Q: A loop tyrosine lies among helices at this site on the target, an HTH marR-type domain-containing protein. The binder is a 91-residue minibinder.

Target: MLGAPNLEDMHVMANSVRRVYNRLKHSTDLLHKDTGVSAPKRTLLMDLNRYGPQAVPALASARFISRQIIQTQVNDLAEMGYVVAKPNPGHKRSSLMSLTASGQTFVEHMIARENVFLQEIGWLPDAGELATCVKVLDAINTHLAASEADSGR

Starting binder: SEVDELARRLREVKRKVERVRRRARSRRLRRKARQRTFAIGPALAYAEKAKRAEEEGADDVEERIEDLKESLRQLVRIHRKLARALAAEQA

Co-folded model of the target and the binder:
């Protein structure tokens, strides 16, 4: 059967992940170019859609990006009409960033465009390969997070 | 209906933002106006879904109406900021 993985295989995988990330970011920017919503802002809207309203510190922490950068993105999205700040019942000094009615529908439109794009490529990995890939990537994220906590940061 | 009225007001805001885009002298203001016009289309699509929910007697119609009112208020504020920027550019 397959041999045990070695450290060289981990480096090959990490380099592939970096290349795929850059390719997806580029494709996303092109796909939504007419809207003025860049890939980072697209991702922020998707996070609000998937996980619901969130405060800026939580958004920044989850993405390993400074609060100032996230605040700029949120301000831009609010000026576009997609995001609004709402009261935070658990923390009076911070607001929860939420999708507006326009923002919710815009996310639906982005997903629809992305689905058409994926269909036009004409290739998808089989379901088993995708499930294994996600499981491995999730495990890597979990172990890296645990390693960071053990380092005392 | 209340949804129909909100949709009419959204279309009015759309026309006003598009007028700012056409009159703007600077590339920056023109780009902002174009991008803000994009948000109105999705709001109108949300209004269409709200109208279907209203016709079907869905439980969440009032929540959808409040979401539309919130979005409309924000888009009206956005338009007013654009209109002020246009006036300053042409002074």
């Amino acid at each position: 059967m397959l041999g045990a993985p070695n450290l060289e295989d981990m480096h090959v995988m990490a380099n592939s992940v970096r290349r795929v990330y850059n390719r997806l970011k580029h494709s996303t920017d092109l796909l939504h170019k007419d809207t003025g919503v860049s890939a980072p802002k697209r991702t922020l809207l998707m996070d609000l859609n998937r996980y619901g309203p969130q405060a800026v510190p939580a958004l920044a922490s989850a993405r390993f990006i400074s609060r100032q950068i996230i605040q700029t993105q949120v301000n831009d999205l609010a000026e576009m009409g997609y995001v609004v700040a709402k009261p935070n019942p658990g923390h009076k000094r911070s607001s929860l960033m939420s999708l507006t009615a326009s923002g919710q529908t815009f996310v639906e439109h982005m997903i629809a465009r992305e689905n058409v794009f994926l269909q036009e490529i004409g290739w998808l990995p089989d379901a088993g390969e995708l499930a294994t890939c996600v499981k491995v990537l999730d495990a890597i994220n979990t172990h890296l997070a645990a390693s960071e906590a053990d380092s005392g940061r | 209906s209340e949804v129909d009225e909100l949709a009419r007001r959204l279309r009015e805001v759309k026309r006003k933002v598009e007028r700012v885009r056409r009159r703007a002298r600077s590339r920056r203001l023109r780009r902002k106006a174009r991008q803000r016009t994009f948000a109105i289309g999705p709001a109108l699509a949300y209004a269409e879904k709200a109208k279907r929910a209203e016709e079907e007697g869905a439980d969440d119609v009032e929540e959808r109406i409040e979401d539309l009112k919130e979005s409309l208020r924000q888009l009206v504020r956005i338009h007013r900021k654009l209109a002020r920027a246009l006036a300053a550019e042409q002074a």

How are changes judged?

A: Every structure and outcome is computed, so each verdict reflects a modelled interface rather than a measurement.

Q: Binder Ser71, in helix 3, grazes target Thr100, Ala101 and Ser102. What does Ser71→Gln do?

A: It is computed to be strongly unfavorable. Gln71 hydrogen-bonds to target Thr100 and the Gly81 and Ser102 backbones, while binder Ala43 loses its packing on Ser102. These contacts don't explain so large a drop.

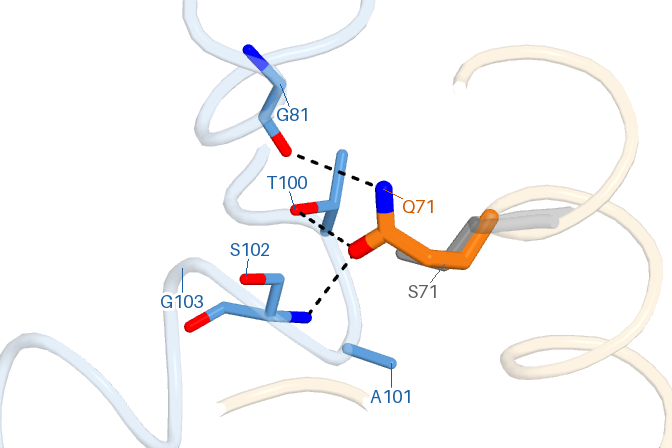
Ser71→Gln, with the old side chain gray, the new one orange, and target residues including Gly81, Thr100 and Ser102 blue. Throughout, dashed lines are the polar contacts of just the one model drawn; the discussion ignores those that don't recur across predictions.

Q: In binder helix 2, Gln35 brushes target Thr35, Gly36 and Met80, while Ala39 rests on target Tyr82 and hydrogen-bonds through its backbone to Ser102. What about Gln35→His/Ala39→Met?

A: The variant scores far below the start and has no reliable placement. Methionine may crowd the space alanine occupies, but neither change is isolated.

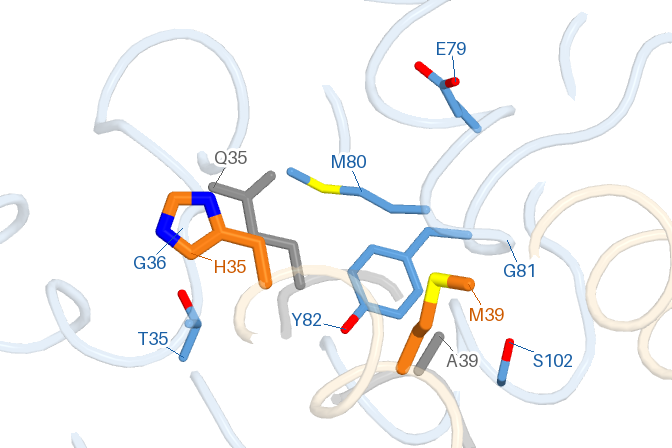
Gln35→His/Ala39→Met beside target Thr35, Met80, Tyr82 and Ser102.

Q: Binder Lys49 forms a salt bridge with target Glu108. How does Lys49→Leu fare?

A: It is predicted to diminish binding sharply, and the docking becomes uncertain. Leucine cannot pair with a carboxylate, which may account for the loss.

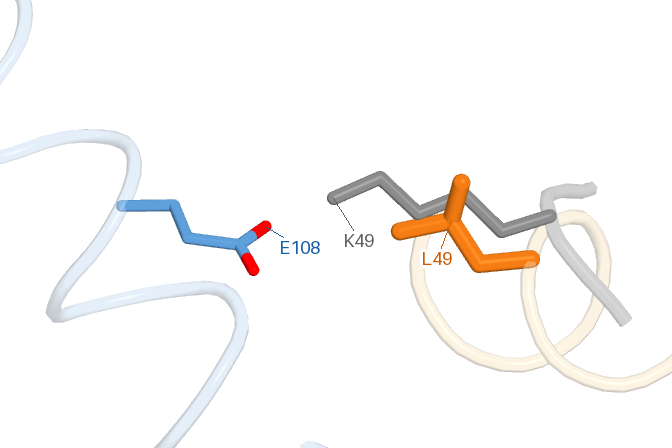
Lys49→Leu opposite target Glu108.

Q: And Tyr46→Phe, where the binder's helix 2 lies against target Ala101?

A: The calculation disfavors it. The ring still meets Ala101, so the hydroxyl may contribute, though no specific contact shows how.

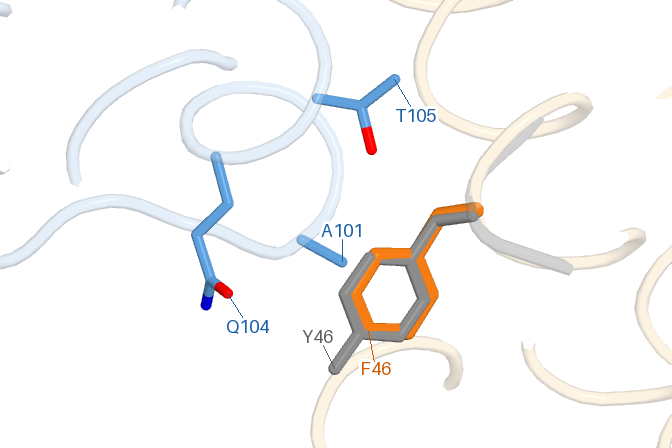
Tyr46→Phe near target Ala101, Gln104 and Thr105.

Q: Binder Lys81, in helix 3, pairs with target Glu79. What happens with Lys81→Arg?

A: It scores below the start. The salt bridge survives, but binder Pro42 loses contact with target His109. The bulkier charged group perhaps shifts how the binder sits.

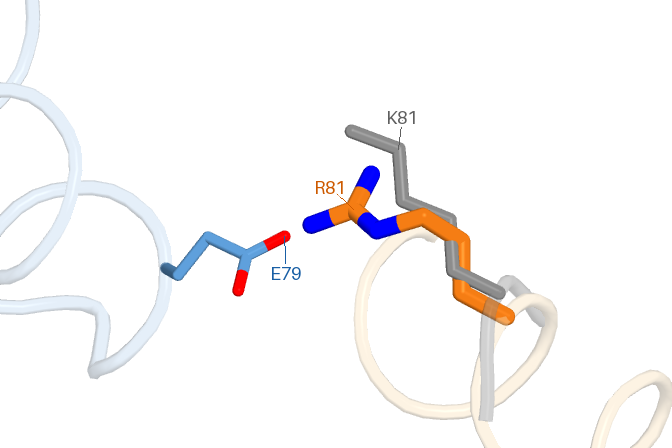
Lys81→Arg beside target Glu79.

Q: Binder Ala43 sits against target Ser102. What comes of Ala43→Phe?

A: It is heavily disfavored by the calculation, and no dependable bound arrangement emerges. Helix 2 probably passes too close to the target here to admit a ring.

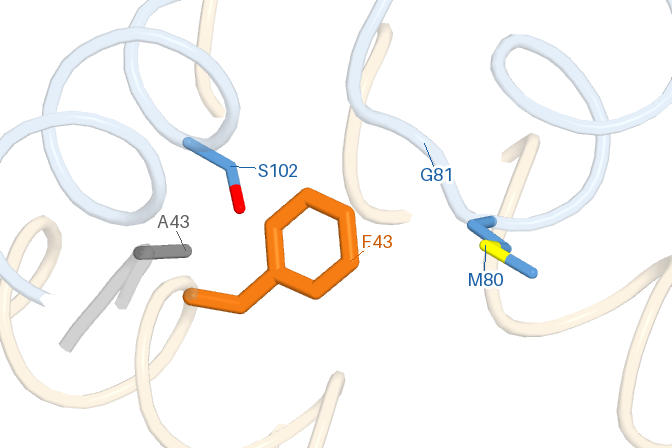
Ala43→Phe with target Met80, Gly81 and Ser102.

Q: Binder Arg36 lies against target Glu79 and Met80, bonding to both the carboxylate and backbone of Glu79. What about Arg36→Gln?

A: It scores about level with the start, which stays the best design so far. Gln36 makes no lasting target contact, suggesting that arginine's interactions are dispensable.

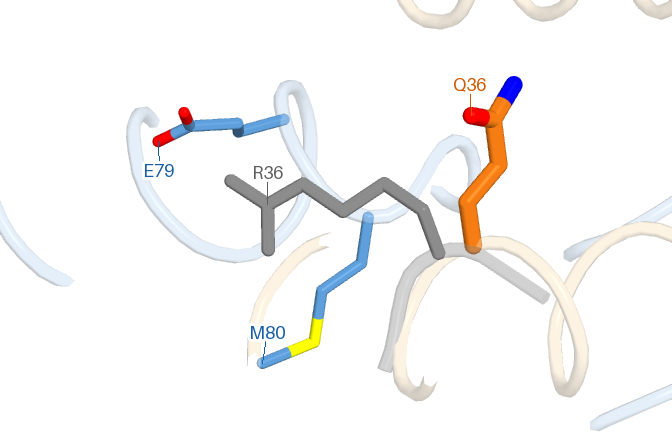
Arg36→Gln near target Glu79 and Met80.

Q: Binder Phe38 leans on target Asp34 and Thr35, and binder Glu70 pairs with target Lys86. How does Phe38→Ser/Glu70→Val compare?

A: It is computed to be roughly neutral and is not kept. Ser38 hydrogen-bonds to target Tyr82, and Val70 meets target Val84. Binder Asp67 and Ser71 gain hydrogen bonds, while Arg36 loses one and Pro42 loses some packing. Gains and losses may cancel.

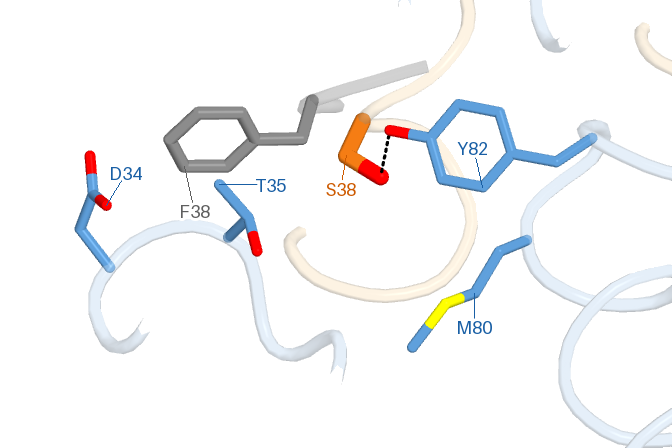
Phe38→Ser with target Asp34, Thr35, Met80 and Tyr82.

Q: In helix 3, binder Asp67 skims target Ala101 and Gln104, and binder Ile78 rests on target Glu79. What does Asp67→Asn/Ile78→Glu do?

A: Predicted binding falls steeply, with no trustworthy placement. The new glutamate may be repelled by target Glu79, although Asn67 could share the blame.

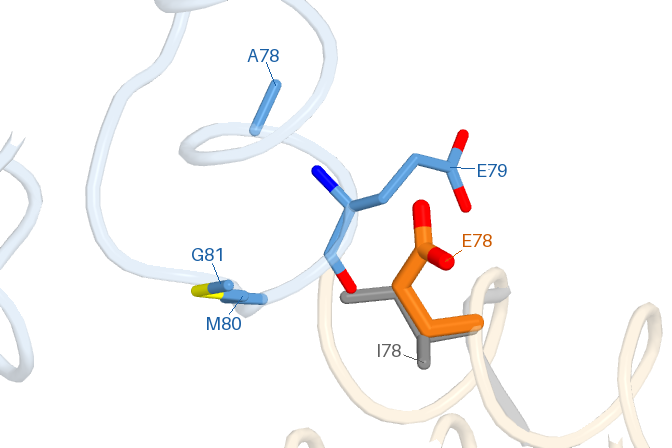
Ile78→Glu, overlaid on the earlier design's pose, near target Ala78, Glu79, Met80 and Gly81.

Q: Back at binder Tyr46, against target Ala101, what about Tyr46→Trp?

A: It scores far below the start and leaves the binding geometry unresolved. The indole may be too large. Together with the phenylalanine result, this suggests that both tyrosine's size and its hydroxyl matter.

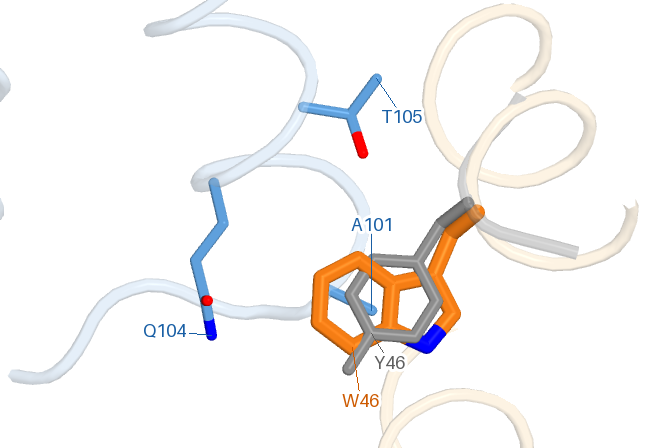
Tyr46→Trp near target Ala101, Gln104 and Thr105.

Q: And Arg36→Lys, at the binder position touching target Glu79 and Met80?

A: The calculation strongly disfavors it. Lys36 keeps the packing and backbone hydrogen bond with Glu79 but loses the salt bridge and Met80 contact, and binder Pro42 leaves target His109. Since glutamine gives up more at position 36 without penalty, the contacts don't explain this.

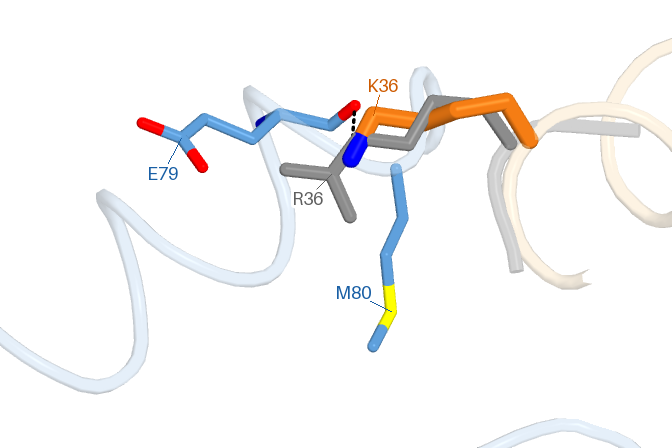
Arg36→Lys near target Glu79 and Met80.

Q: Binder Ala45 scarcely reaches target Thr105 and His109, and binder Ser71 grazes target Thr100 through Ser102. How does Ala45→Glu/Ser71→Gln fare?

A: It is computed to be favorable and becomes the best design so far. Glu45 lies against target Thr105 and hydrogen-bonds to His109. Gln71 hydrogen-bonds to target Thr100, Ser102 and the Gly81 backbone, though a few contacts elsewhere lapse.

Gln71 alone is strongly disfavored, so adding Glu45 makes the difference, perhaps by anchoring helix 2 in a way that suits the glutamine. Whether Glu45 helps on its own is unknown.

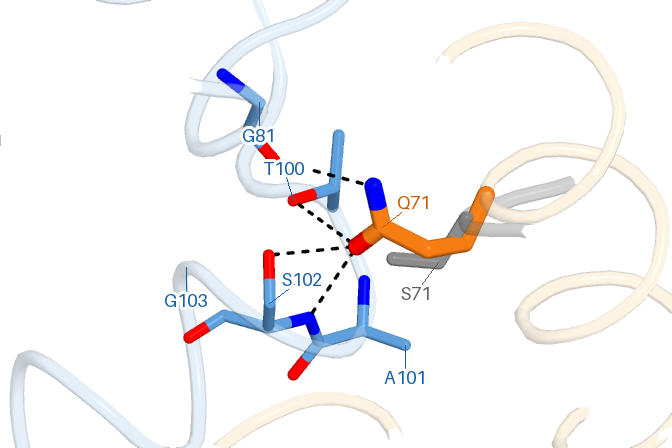
Ser71→Gln in the paired variant, with target Gly81, Thr100, Ala101 and Ser102.

Q: In that design, binder Pro42 touches target Ser102 and Thr105, its backbone hydrogen-bonding to Thr105. What does Pro42→Tyr do?

A: It is predicted to boost binding and is carried forward. Tyr42 keeps those contacts and adds target Tyr82, Phe106 and His109. Binder Gln35 gains hydrogen bonds to target Met80 and Tyr82, while binder Arg36 trades its salt bridge for a bond to the target Glu79 backbone. The ring probably fills an aromatic patch that proline covers poorly, and removing proline may also steady the helix.

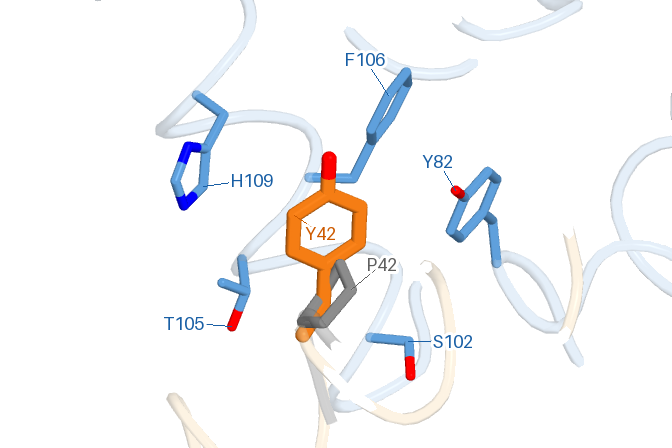
Pro42→Tyr among target Tyr82, Ser102, Thr105, Phe106 and His109.

Q: Binder Lys49 pairs with target Glu108, while binder Gln74 rests on target Gly81 and hydrogen-bonds to the Ala78 and Val83 backbones. What about Lys49→Asn/Gln74→Thr?

A: It scores below the best design so far. Asn49 has no stable partner, and Thr74 only skims Gly81. Both side chains seem too short, but their effects cannot be separated.

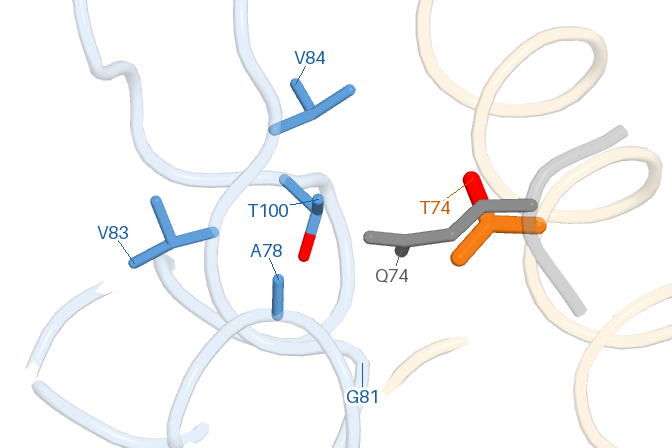
Gln74→Thr near target Ala78, Gly81 and Val83.

Q: Binder Glu70 touches target Val84 and pairs with Lys86. How does Glu70→Gln compare?

A: The prediction is essentially unchanged, so Glu70 stays. Gln70 keeps the Val84 contact without the salt bridge, suggesting that this charge pair adds little.

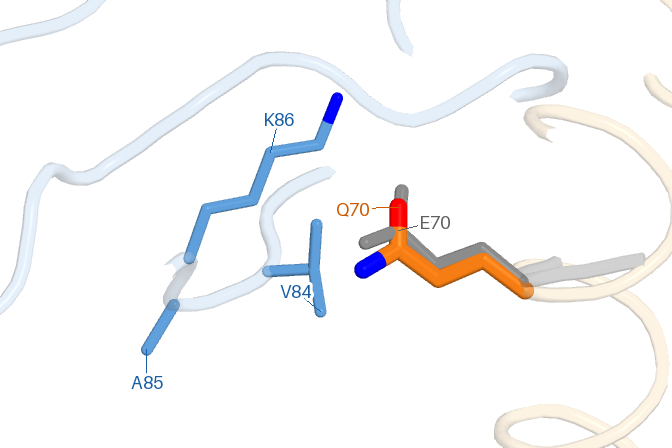
Glu70→Gln beside target Val84, Ala85 and Lys86.

Q: Binder Gln35 lies on target Met80 and hydrogen-bonds to its backbone and to Tyr82. What comes of Gln35→Leu?

A: It scores about the same and is not adopted. Leu35 nestles against target Thr35 and Met80, and binder Arg36 regains Met80. Nonpolar contact may offset the lost hydrogen bonds.

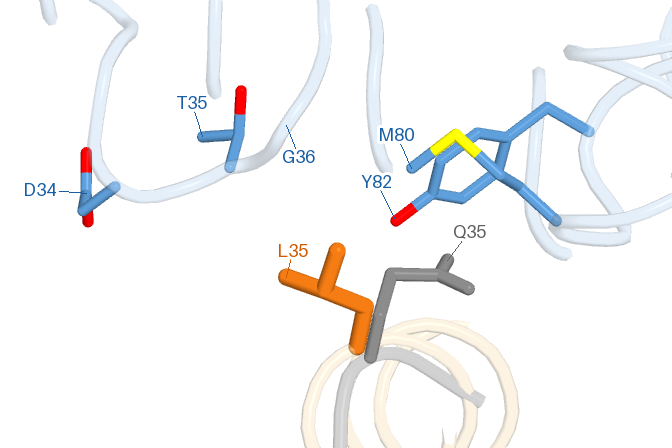
Gln35→Leu near target Thr35, Met80 and Tyr82.

Q: Which design is best overall?

A: The one carrying Pro42→Tyr/Ala45→Glu/Ser71→Gln. It scores far above the start, with a confidently predicted interface.

Final binder: SEVDELARRLREVKRKVERVRRRARSRRLRRKARQRTFAIGYALEYAEKAKRAEEEGADDVEERIEDLKEQLRQLVRIHRKLARALAAEQA

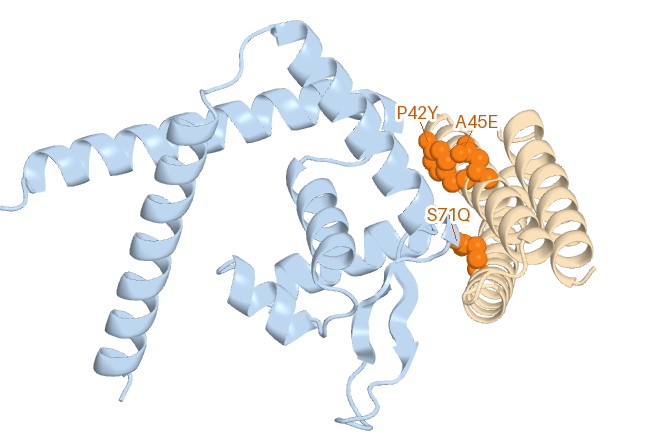
The final complex, with the target pale blue, the binder pale orange, and the Pro42→Tyr/Ala45→Glu/Ser71→Gln side chains as orange spheres.

Q: What does this target want from a binder?

A: The predictions favor a tyrosine at binder position 42, against target Tyr82, Phe106 and His109. They favor binder Glu45 and Gln71 together, the first bonding to target His109 and the second to Gly81, Thr100 and Ser102. They also favor keeping binder Tyr46, a small residue at 43, and lysines at 49 and 81 facing target Glu108 and Glu79. Paired changes suggest, less firmly, keeping binder Ala39 small and Gln74 long enough to reach the target backbone.

Binder positions 35, 38 and 70 tolerate some substitution. The calculations argue against a bulky ring at 43, phenylalanine or tryptophan at 46, leucine at 49, Gln71 without Glu45, and possibly an acid at 78. Even swaps that preserve charge, Arg36→Lys and Lys81→Arg, are predicted to diminish binding.